Interviewer: A phenylalanine on a strand of pyrroloquinoline quinone biosynthesis protein PqqD lies amid the residues gripped by this antibody's CDR-H3 loop.

The target is: MKSKVNFDAAYIPSEDLVCREIEGELIIVPLVAGMGDIEDELFTLNETGRAVWAKLDGKKSLKAVTEELSAEYEAPPDEIKRDVIGLAEELLKRKMIVEASKK

The starting Fv is: VH: QVQLVQSGAEVKKPGASVKVSCKASGYTFTNYYINWMRQAPGQGLEWMGWINPYNGDTTYADKFQGRVTFTLDTSISTAYMELSRLRSDDTAVYYCARRFGFPGMYSVNFLIWGQGTLVTVSS VL: DVVMTQSPLSLPVTLGQPASISCRSSQSFTASGGIYFLHWYLQKPGQSPQLLIYLASILKSGVPDRFSGSGSGTDFTLKISRVEAEDVGVYYCMQLRGLRYTFGQGTKLEIK

Structure prediction before any mutation:
Amino acid sequence: MKSKVNFDAAYIPSEDLVCREIEGELIIVPLVAGMGDIEDELFTLNETGRAVWAKLDGKKSLKAVTEELSAEYEAPPDEIKRDVIGLAEELLKRKMIVEASKK
Amino acid sequence: QVQLVQSGAEVKKPGASVKVSCKASGYTFTNYYINWMRQAPGQGLEWMGWINPYNGDTTYADKFQGRVTFTLDTSISTAYMELSRLRSDDTAVYYCARRFGFPGMYSVNFLIWGQGTLVTVSS
Amino acid sequence: DVVMTQSPLSLPVTLGQPASISCRSSQSFTASGGIYFLHWYLQKPGQSPQLLIYLASILKSGVPDRFSGSGSGTDFTLKISRVEAEDVGVYYCMQLRGLRYTFGQGTKLEIK
Repeated sequence: MKSKVNFDAAYIPSEDLVCREIEGELIIVPLVAGMGDIEDELFTLNETGRAVWAKLDGKKSLKAVTEELSAEYEAPPDEIKRDVIGLAEELLKRKMIVEASKK
Repeated sequence: QVQLVQSGAEVKKPGASVKVSCKASGYTFTNYYINWMRQAPGQGLEWMGWINPYNGDTTYADKFQGRVTFTLDTSISTAYMELSRLRSDDTAVYYCARRFGFPGMYSVNFLIWGQGTLVTVSS
Repeated sequence: DVVMTQSPLSLPVTLGQPASISCRSSQSFTASGGIYFLHWYLQKPGQSPQLLIYLASILKSGVPDRFSGSGSGTDFTLKISRVEAEDVGVYYCMQLRGLRYTFGQGTKLEIK
């Protein structure tokens, strides 16, 4: 476990990437070396991952993101929380998101 | 250090089966799909399919459907490829390669490959 | 079913001279903003394939800048501006479509 997220913190996509949608997938294209566990690994987000990604605005905490998704989907709240935390950890580990400034 | 280490070379007769192992180290095994490729002598690379160590799901390329089986032993971070009813044209170097996969996020390119396993099928 | 066609299949080159390898897909790629799921691998003698170029034009870290990739639609090109001895091997293009992978036939680069 190299990186852990703060559930009460807000996160925002890194400025060192661009996103493109292709065939219902959101492709994360790194602009700099060093994203991912191994350099230059290419990633895509499916519909579930895109739903989380779209809410990472640097203002909503992961807690708030989880609460919004729980209201929008018919999945158990504990599963939604696990998936949000897990995905955010994988994105943070790869420097694809950053923690926003605390208030 | 992230690596995939494959089992040694095999010599088989037509009609037999072969089982190639791919042992992972240096990373969380269940977060990475294992893909299998092969390369016959003087030929290009051919994708055979993948297995997801998280849930055991598999996909096989159409050419190999019904003859290939992917399995796992997650306790030792090892994936297996078994090819049955071997023919002489199954003589090839067989490779495993990893690809990240987590609910919601996947990688699509192959950065880490095993060293390859030569399987020779001869009468 | 996608077919990836490489040309040439054999490429003898004098050291220090340029080289160019073509890859054509039987089906047009779906792309956004010029991004194509088309990758280039080099397999050096006795080694596993290694990634050189991903998304048609992005060099993997550590790959010398004498390598470049370009193309769009169905036609893609890998170029080496000055071939060196360590560039010997078989070059493959690879396409991803629907989590299924297709390789080109390979281009064997040799020093004359």

How should we read its variants?

Designer: All structures and binding effects here are computed predictions, not laboratory measurements. Numbering is sequential along each chain, and that phenylalanine is target F43.

Interviewer: What does VH Y106I, in CDR-H3, do?

Designer: Predicted affinity is lower than for the start. The tyrosine pairs its backbone with target T44, and both touches and hydrogen-bonds to N46. Isoleucine yields no reliable pose, perhaps because its branched, nonpolar side chain fits this polar spot poorly.

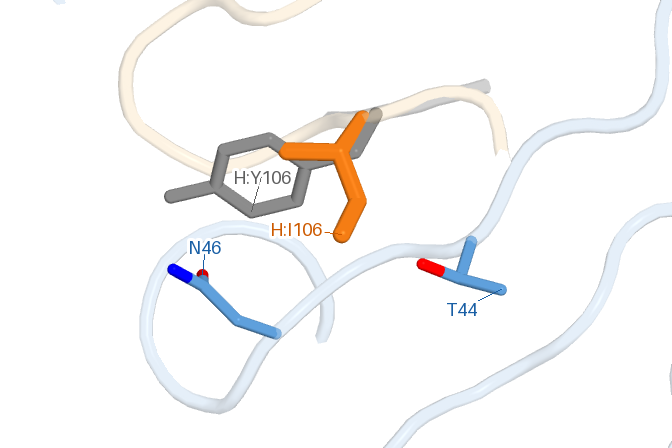
VH Y106I beside target T44 and N46, with the old side chain gray, the new one orange and target residues blue. These views use one predicted model apiece and draw its polar contacts as dashes; only those that persist from model to model count as bonds in the text.

Interviewer: And its neighbour, VH M105Y?

Designer: It is predicted to bind worse. Methionine nestles among target F43, L45, L87, E90, L91 and R94. The variant's placement is uncertain, but a rigid ring may not fit where a flexible chain does.

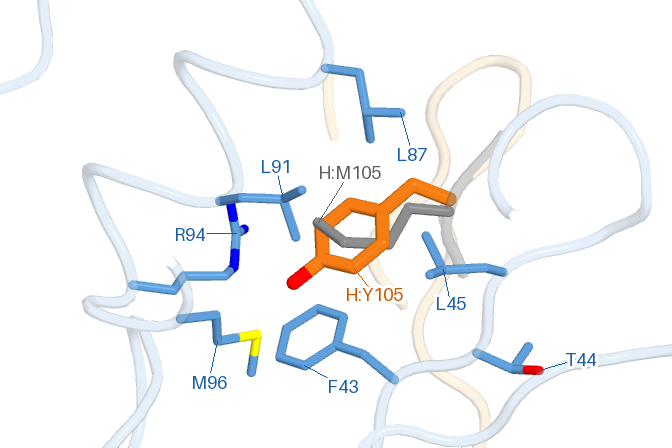
VH M105Y among target F43, L45, L87, L91 and R94.

Interviewer: What about VH F100D, in the same loop?

Designer: Predicted affinity is far lower. Phenylalanine rests against target F43, E90 and R94, while the aspartate design has no dependable pose. It plausibly loses nonpolar packing and brings a repelling charge near E90.

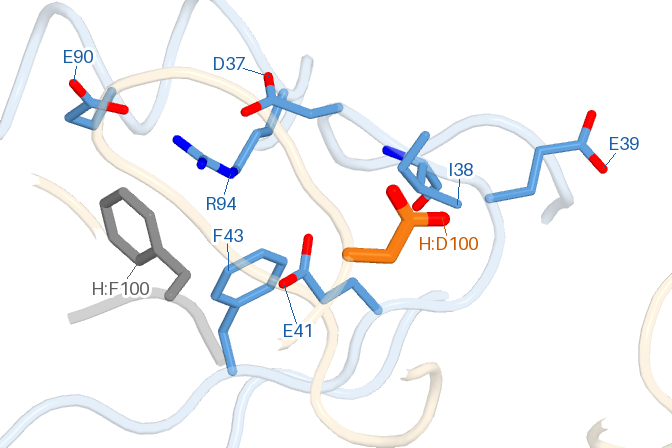
VH F100D, overlaid on the earlier pose, near target F43, E90 and R94.

Interviewer: And VH F100N/S107V?

Designer: That design is predicted to bind much worse. It gives up the same ring, plus a serine lying against target E41 and F43. The new contacts are unclear, and neither change can be blamed alone.

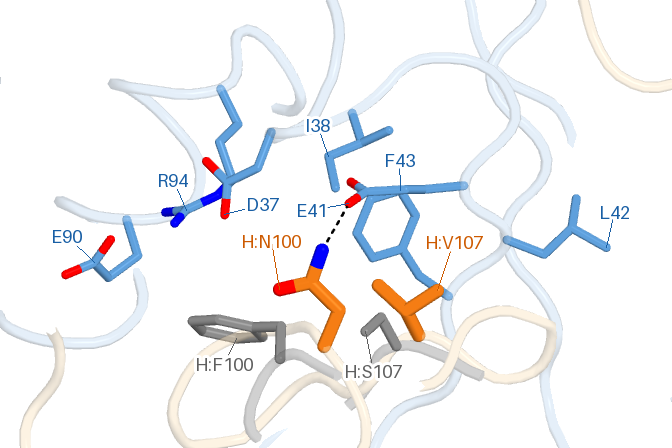
VH F100N/S107V with target E41, F43, E90 and R94.

Interviewer: How does VH F102Y fare?

Designer: Predicted affinity is higher, making this the current lead. Tyrosine keeps this CDR-H3 position against target G86 and L87 and also reaches E90, while VL L55 gains contact with target I27. Covering more of the helix may explain the gain.

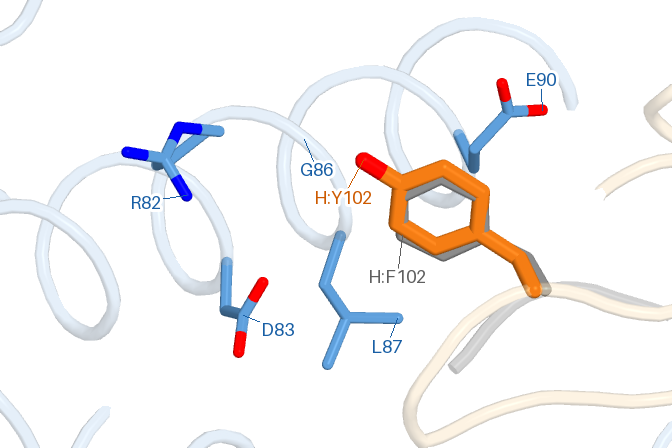
VH F102Y against target G86, L87 and E90.

Interviewer: From there, VH Y102D?

Designer: It is predicted to bind far worse than the current lead, and cannot be placed with confidence. Trading the ring on target G86, L87 and E90 for a short acid probably costs packing and repels E90.

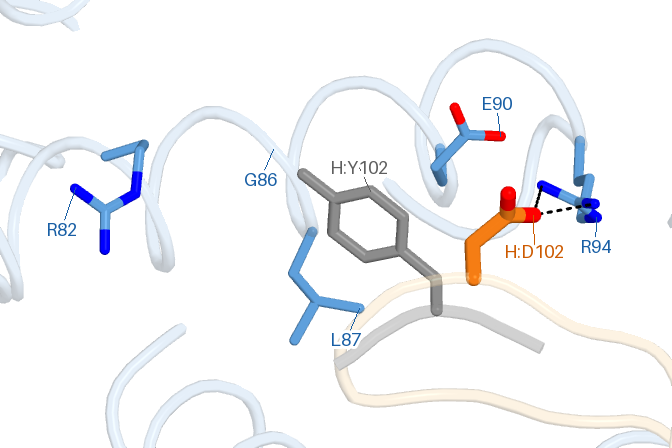
VH Y102D near target G86, L87 and E90.

Interviewer: What happens with VH Y32L, in CDR-H1?

Designer: Predicted affinity is much lower. In the current lead, tyrosine hydrogen-bonds to target D37. Leucine's side chain cannot, which may be why no clear binding arrangement emerges.

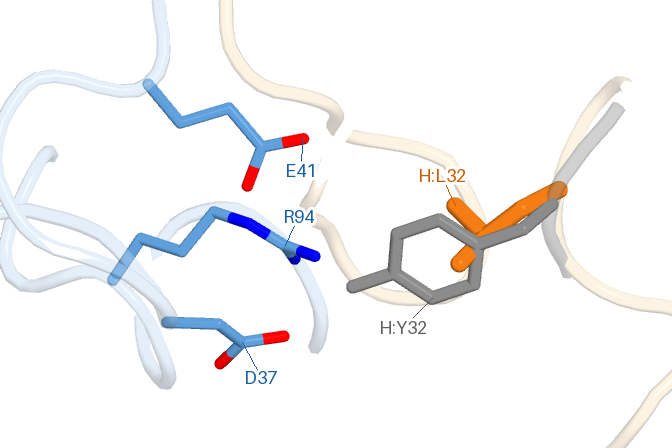
VH Y32L, overlaid on the earlier pose, with target D37, E41 and R94.

Interviewer: And VL L55Q, in CDR-L2?

Designer: This is predicted to bind far worse. Leucine touches target I27, V29 and L42, whereas glutamine keeps only L42, suggesting that this greasy patch disfavors an amide. VH N109 also loses its bond to the target L42 backbone, and VH L111 and I112 leave target I38.

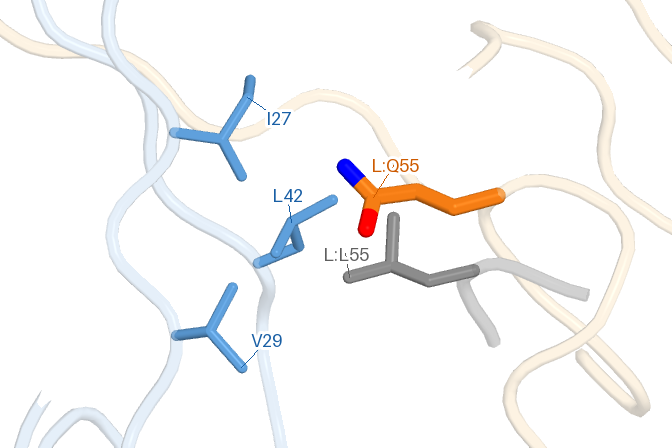
VL L55Q facing target I27, V29 and L42.

Interviewer: What about VL F37V/Y54L?

Designer: Together they give lower predicted affinity. In CDR-L1, valine only grazes target I22 and I27, where phenylalanine made steady contact. In the framework, leucine touches target L42 but lacks tyrosine's hydrogen bond to D40. VL S61 also lets go of target E39. Either change could be responsible.

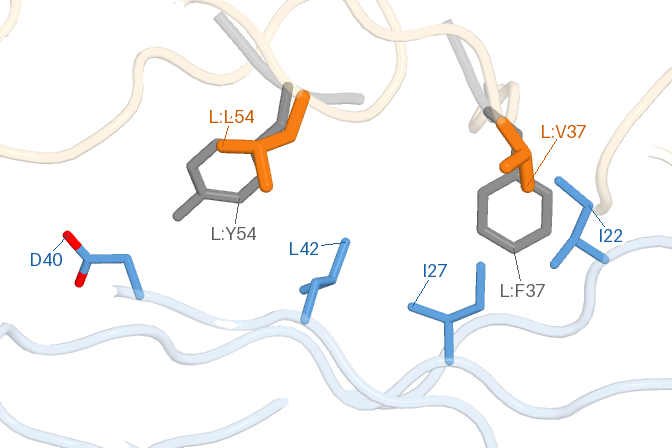
VL F37V/Y54L with target I22, I27, D40 and L42.

Interviewer: Back in CDR-H3, VH Y106W?

Designer: Predicted affinity is far lower. In the current lead, tyrosine hydrogen-bonds to target E25 and pairs backbones with T44. Tryptophan leaves the pose unresolved. Since isoleucine also fares worse, the site seems to prefer tyrosine's shape and hydroxyl.

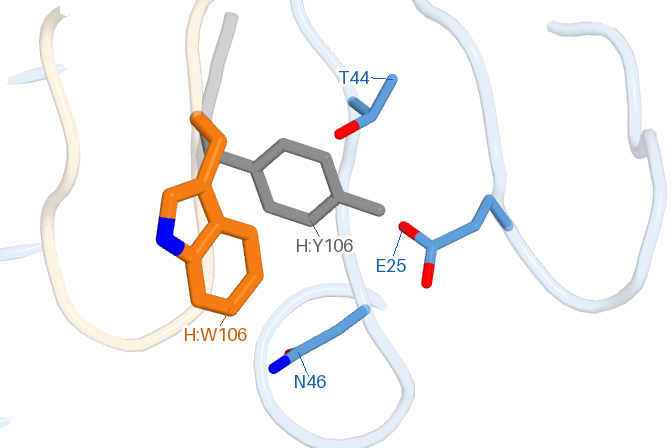
VH Y106W beside target E25, T44 and N46.

Interviewer: How about VL F37L?

Designer: It is predicted to bind better, and joins VH Y102 in the current lead. Leucine retains the packing on target I22 and I27, although VH L111 and I112 lose target I38, and VL L55 loses target I27. These contacts do not explain the improvement.

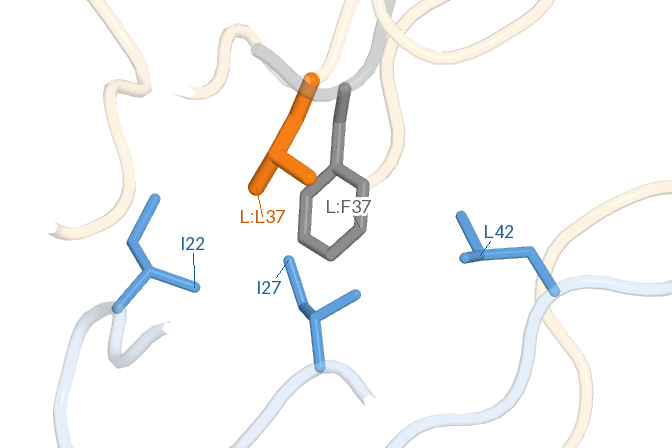
VL F37L with target I22, I27 and L42.

Interviewer: And VL F29L, also in CDR-L1?

Designer: Here predicted affinity is much lower. Phenylalanine only brushes target I22, so direct contact hardly accounts for it. The variant has no trustworthy pose; possibly the ring supports the loop's shape.

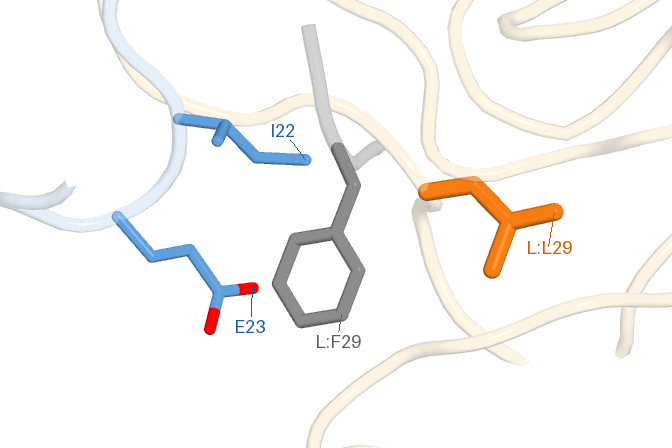
VL F29L near target I22 and E23.

Interviewer: What does VH F100A/P103A do?

Designer: The pair is predicted to bind far worse. It removes the ring on target F43, E90 and R94 and the proline on target D83, leaving the complex uncertain. Lost packing, a looser loop or both could contribute.

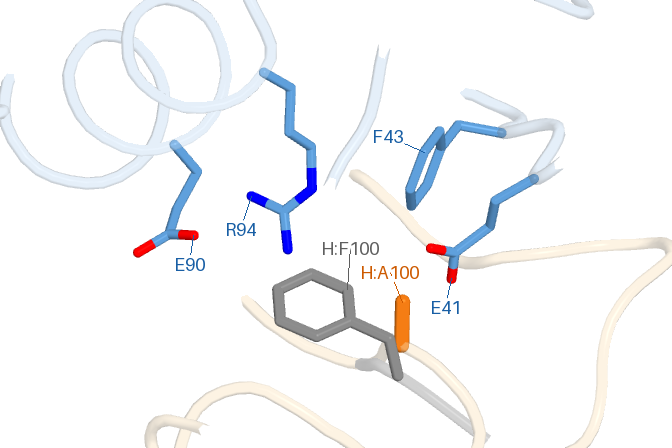
VH F100A with target E41, F43, E90 and R94.

Interviewer: And VH S107G?

Designer: Predicted affinity is far lower. Serine hydrogen-bonds to target E41 and sits against F43, while glycine merely skims L42 and F43. VH M105 also loses target E90. The small hydroxyl side chain probably helps seat the loop.

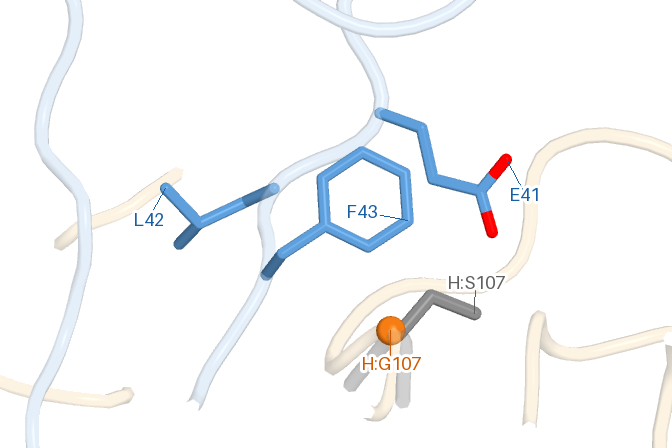
VH S107G beside target E41, L42 and F43.

Interviewer: What about VH Y102V/F110K?

Designer: This design is predicted to bind better and becomes the current lead. Valine keeps target E90 but gives up G86 and L87. Lysine, also in CDR-H3, meets target E41, where phenylalanine had no stable contact. VH Y54 gains a hydrogen bond to target R82, and VH M105 loses target R94. A positive charge may suit the acidic loop around E41, but neither change is isolated.

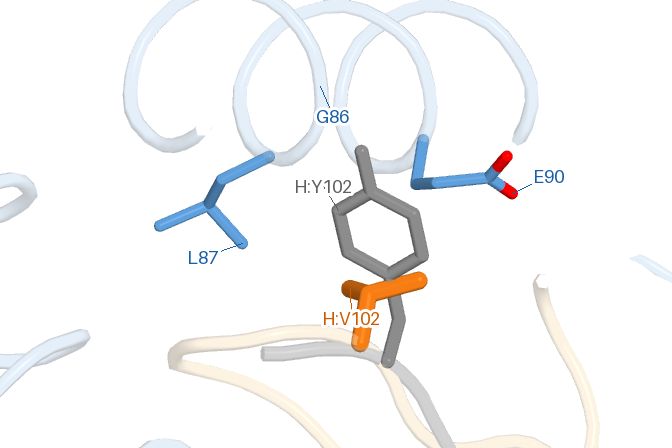
VH Y102V with target G86, L87 and E90.

Interviewer: How does VH G104R/VL A31I fare?

Designer: Its predicted affinity is much lower. The glycine pairs backbones with target N46, and the CDR-L1 alanine scarcely reaches target E21. No convincing pose results. Arginine might distort CDR-H3, though isoleucine could also interfere.

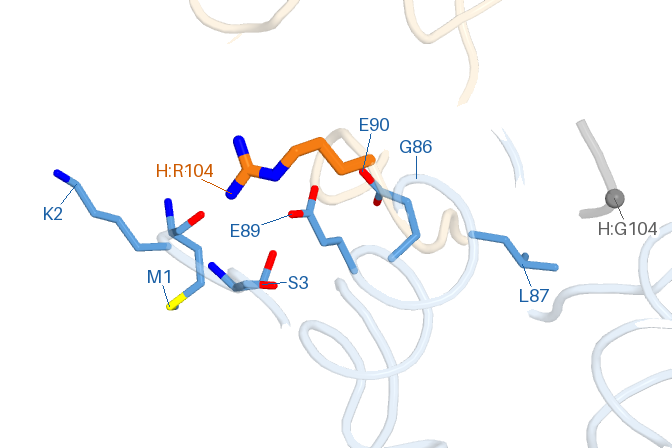
VH G104R, overlaid on the earlier pose, near target G86, L87, E89 and E90.

Interviewer: And VH S107R?

Designer: It is predicted to bind far worse. Serine's fit against target E41 and F43 gives way to an undetermined pose. Arginine's charge should suit E41, so its bulk is the likelier problem.

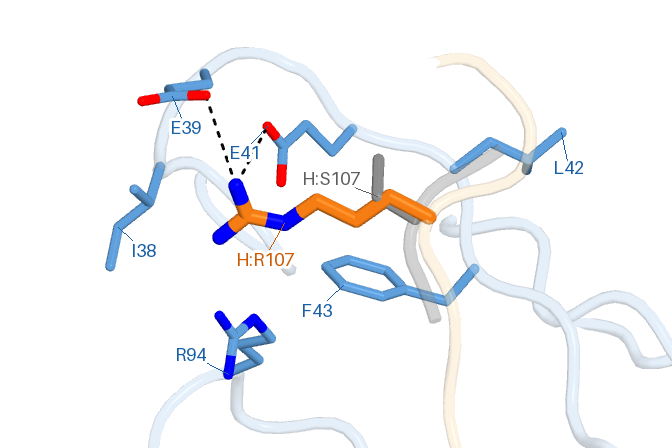
VH S107R among target E39, E41, F43 and R94.

Interviewer: What about VH N109G/VL I58N?

Designer: Predicted affinity is far lower. VH N109 hydrogen-bonds to the backbone of target D40 and L42, whereas glycine hardly reaches D40. VH V108 loses target T44, and VL Y54 and S61 each loosen their hold on target D40. VL position 58, in CDR-L2, has no consistent contact either way, which points toward the glycine without proving it.

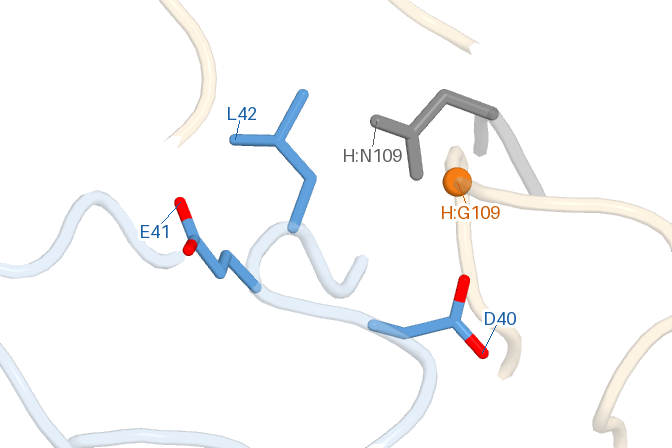
VH N109G beside target D40, E41 and L42.

Interviewer: Which design ranks highest overall?

Designer: The one carrying VH F102V/F110K and VL F37L relative to the start. It is predicted to bind far better than the start, with a confidently modelled interface.

Its sequence is: VH: QVQLVQSGAEVKKPGASVKVSCKASGYTFTNYYINWMRQAPGQGLEWMGWINPYNGDTTYADKFQGRVTFTLDTSISTAYMELSRLRSDDTAVYYCARRFGVPGMYSVNKLIWGQGTLVTVSS VL: DVVMTQSPLSLPVTLGQPASISCRSSQSFTASGGIYLLHWYLQKPGQSPQLLIYLASILKSGVPDRFSGSGSGTDFTLKISRVEAEDVGVYYCMQLRGLRYTFGQGTKLEIK

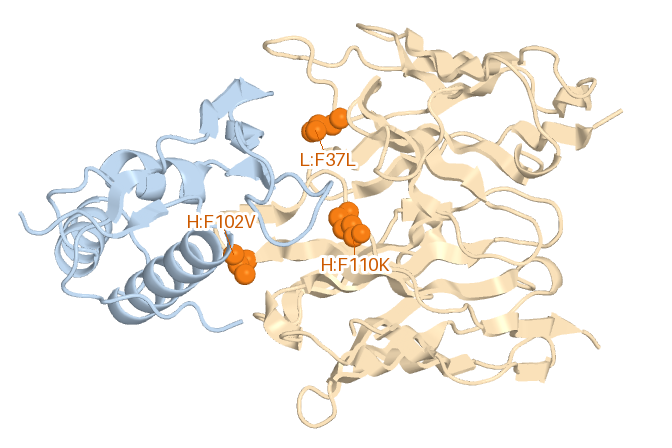
The whole final complex, with the target pale blue, the binder pale orange and side chains differing from the start as orange spheres.

Interviewer: So what does this target want from a binder?

Designer: The predictions favor a CDR-H3 that pairs its backbone, through VH G104, Y106 and V108, with target N46, T44 and L42. Around target F43, they favor an aromatic ring at VH 100, flexible methionine at VH 105 and small, polar serine at VH 107. Tyrosine at VH 106 and asparagine at VH 109 add hydrogen bonds. VH 102 accepts tyrosine, or valine when paired with lysine at VH 110. Leucines at VL 37 and 55 suit the nonpolar patch around target I22, I27 and L42, while VL Y54 and S61 hold target D40.

They disfavor aspartate at VH 100 or 102, bulkier residues at VH 105 through 107, glycine at VH 107 and glutamine at VL 55. They also disfavor leucine in place of VH Y32 or VL F29, even though those rings make little direct contact.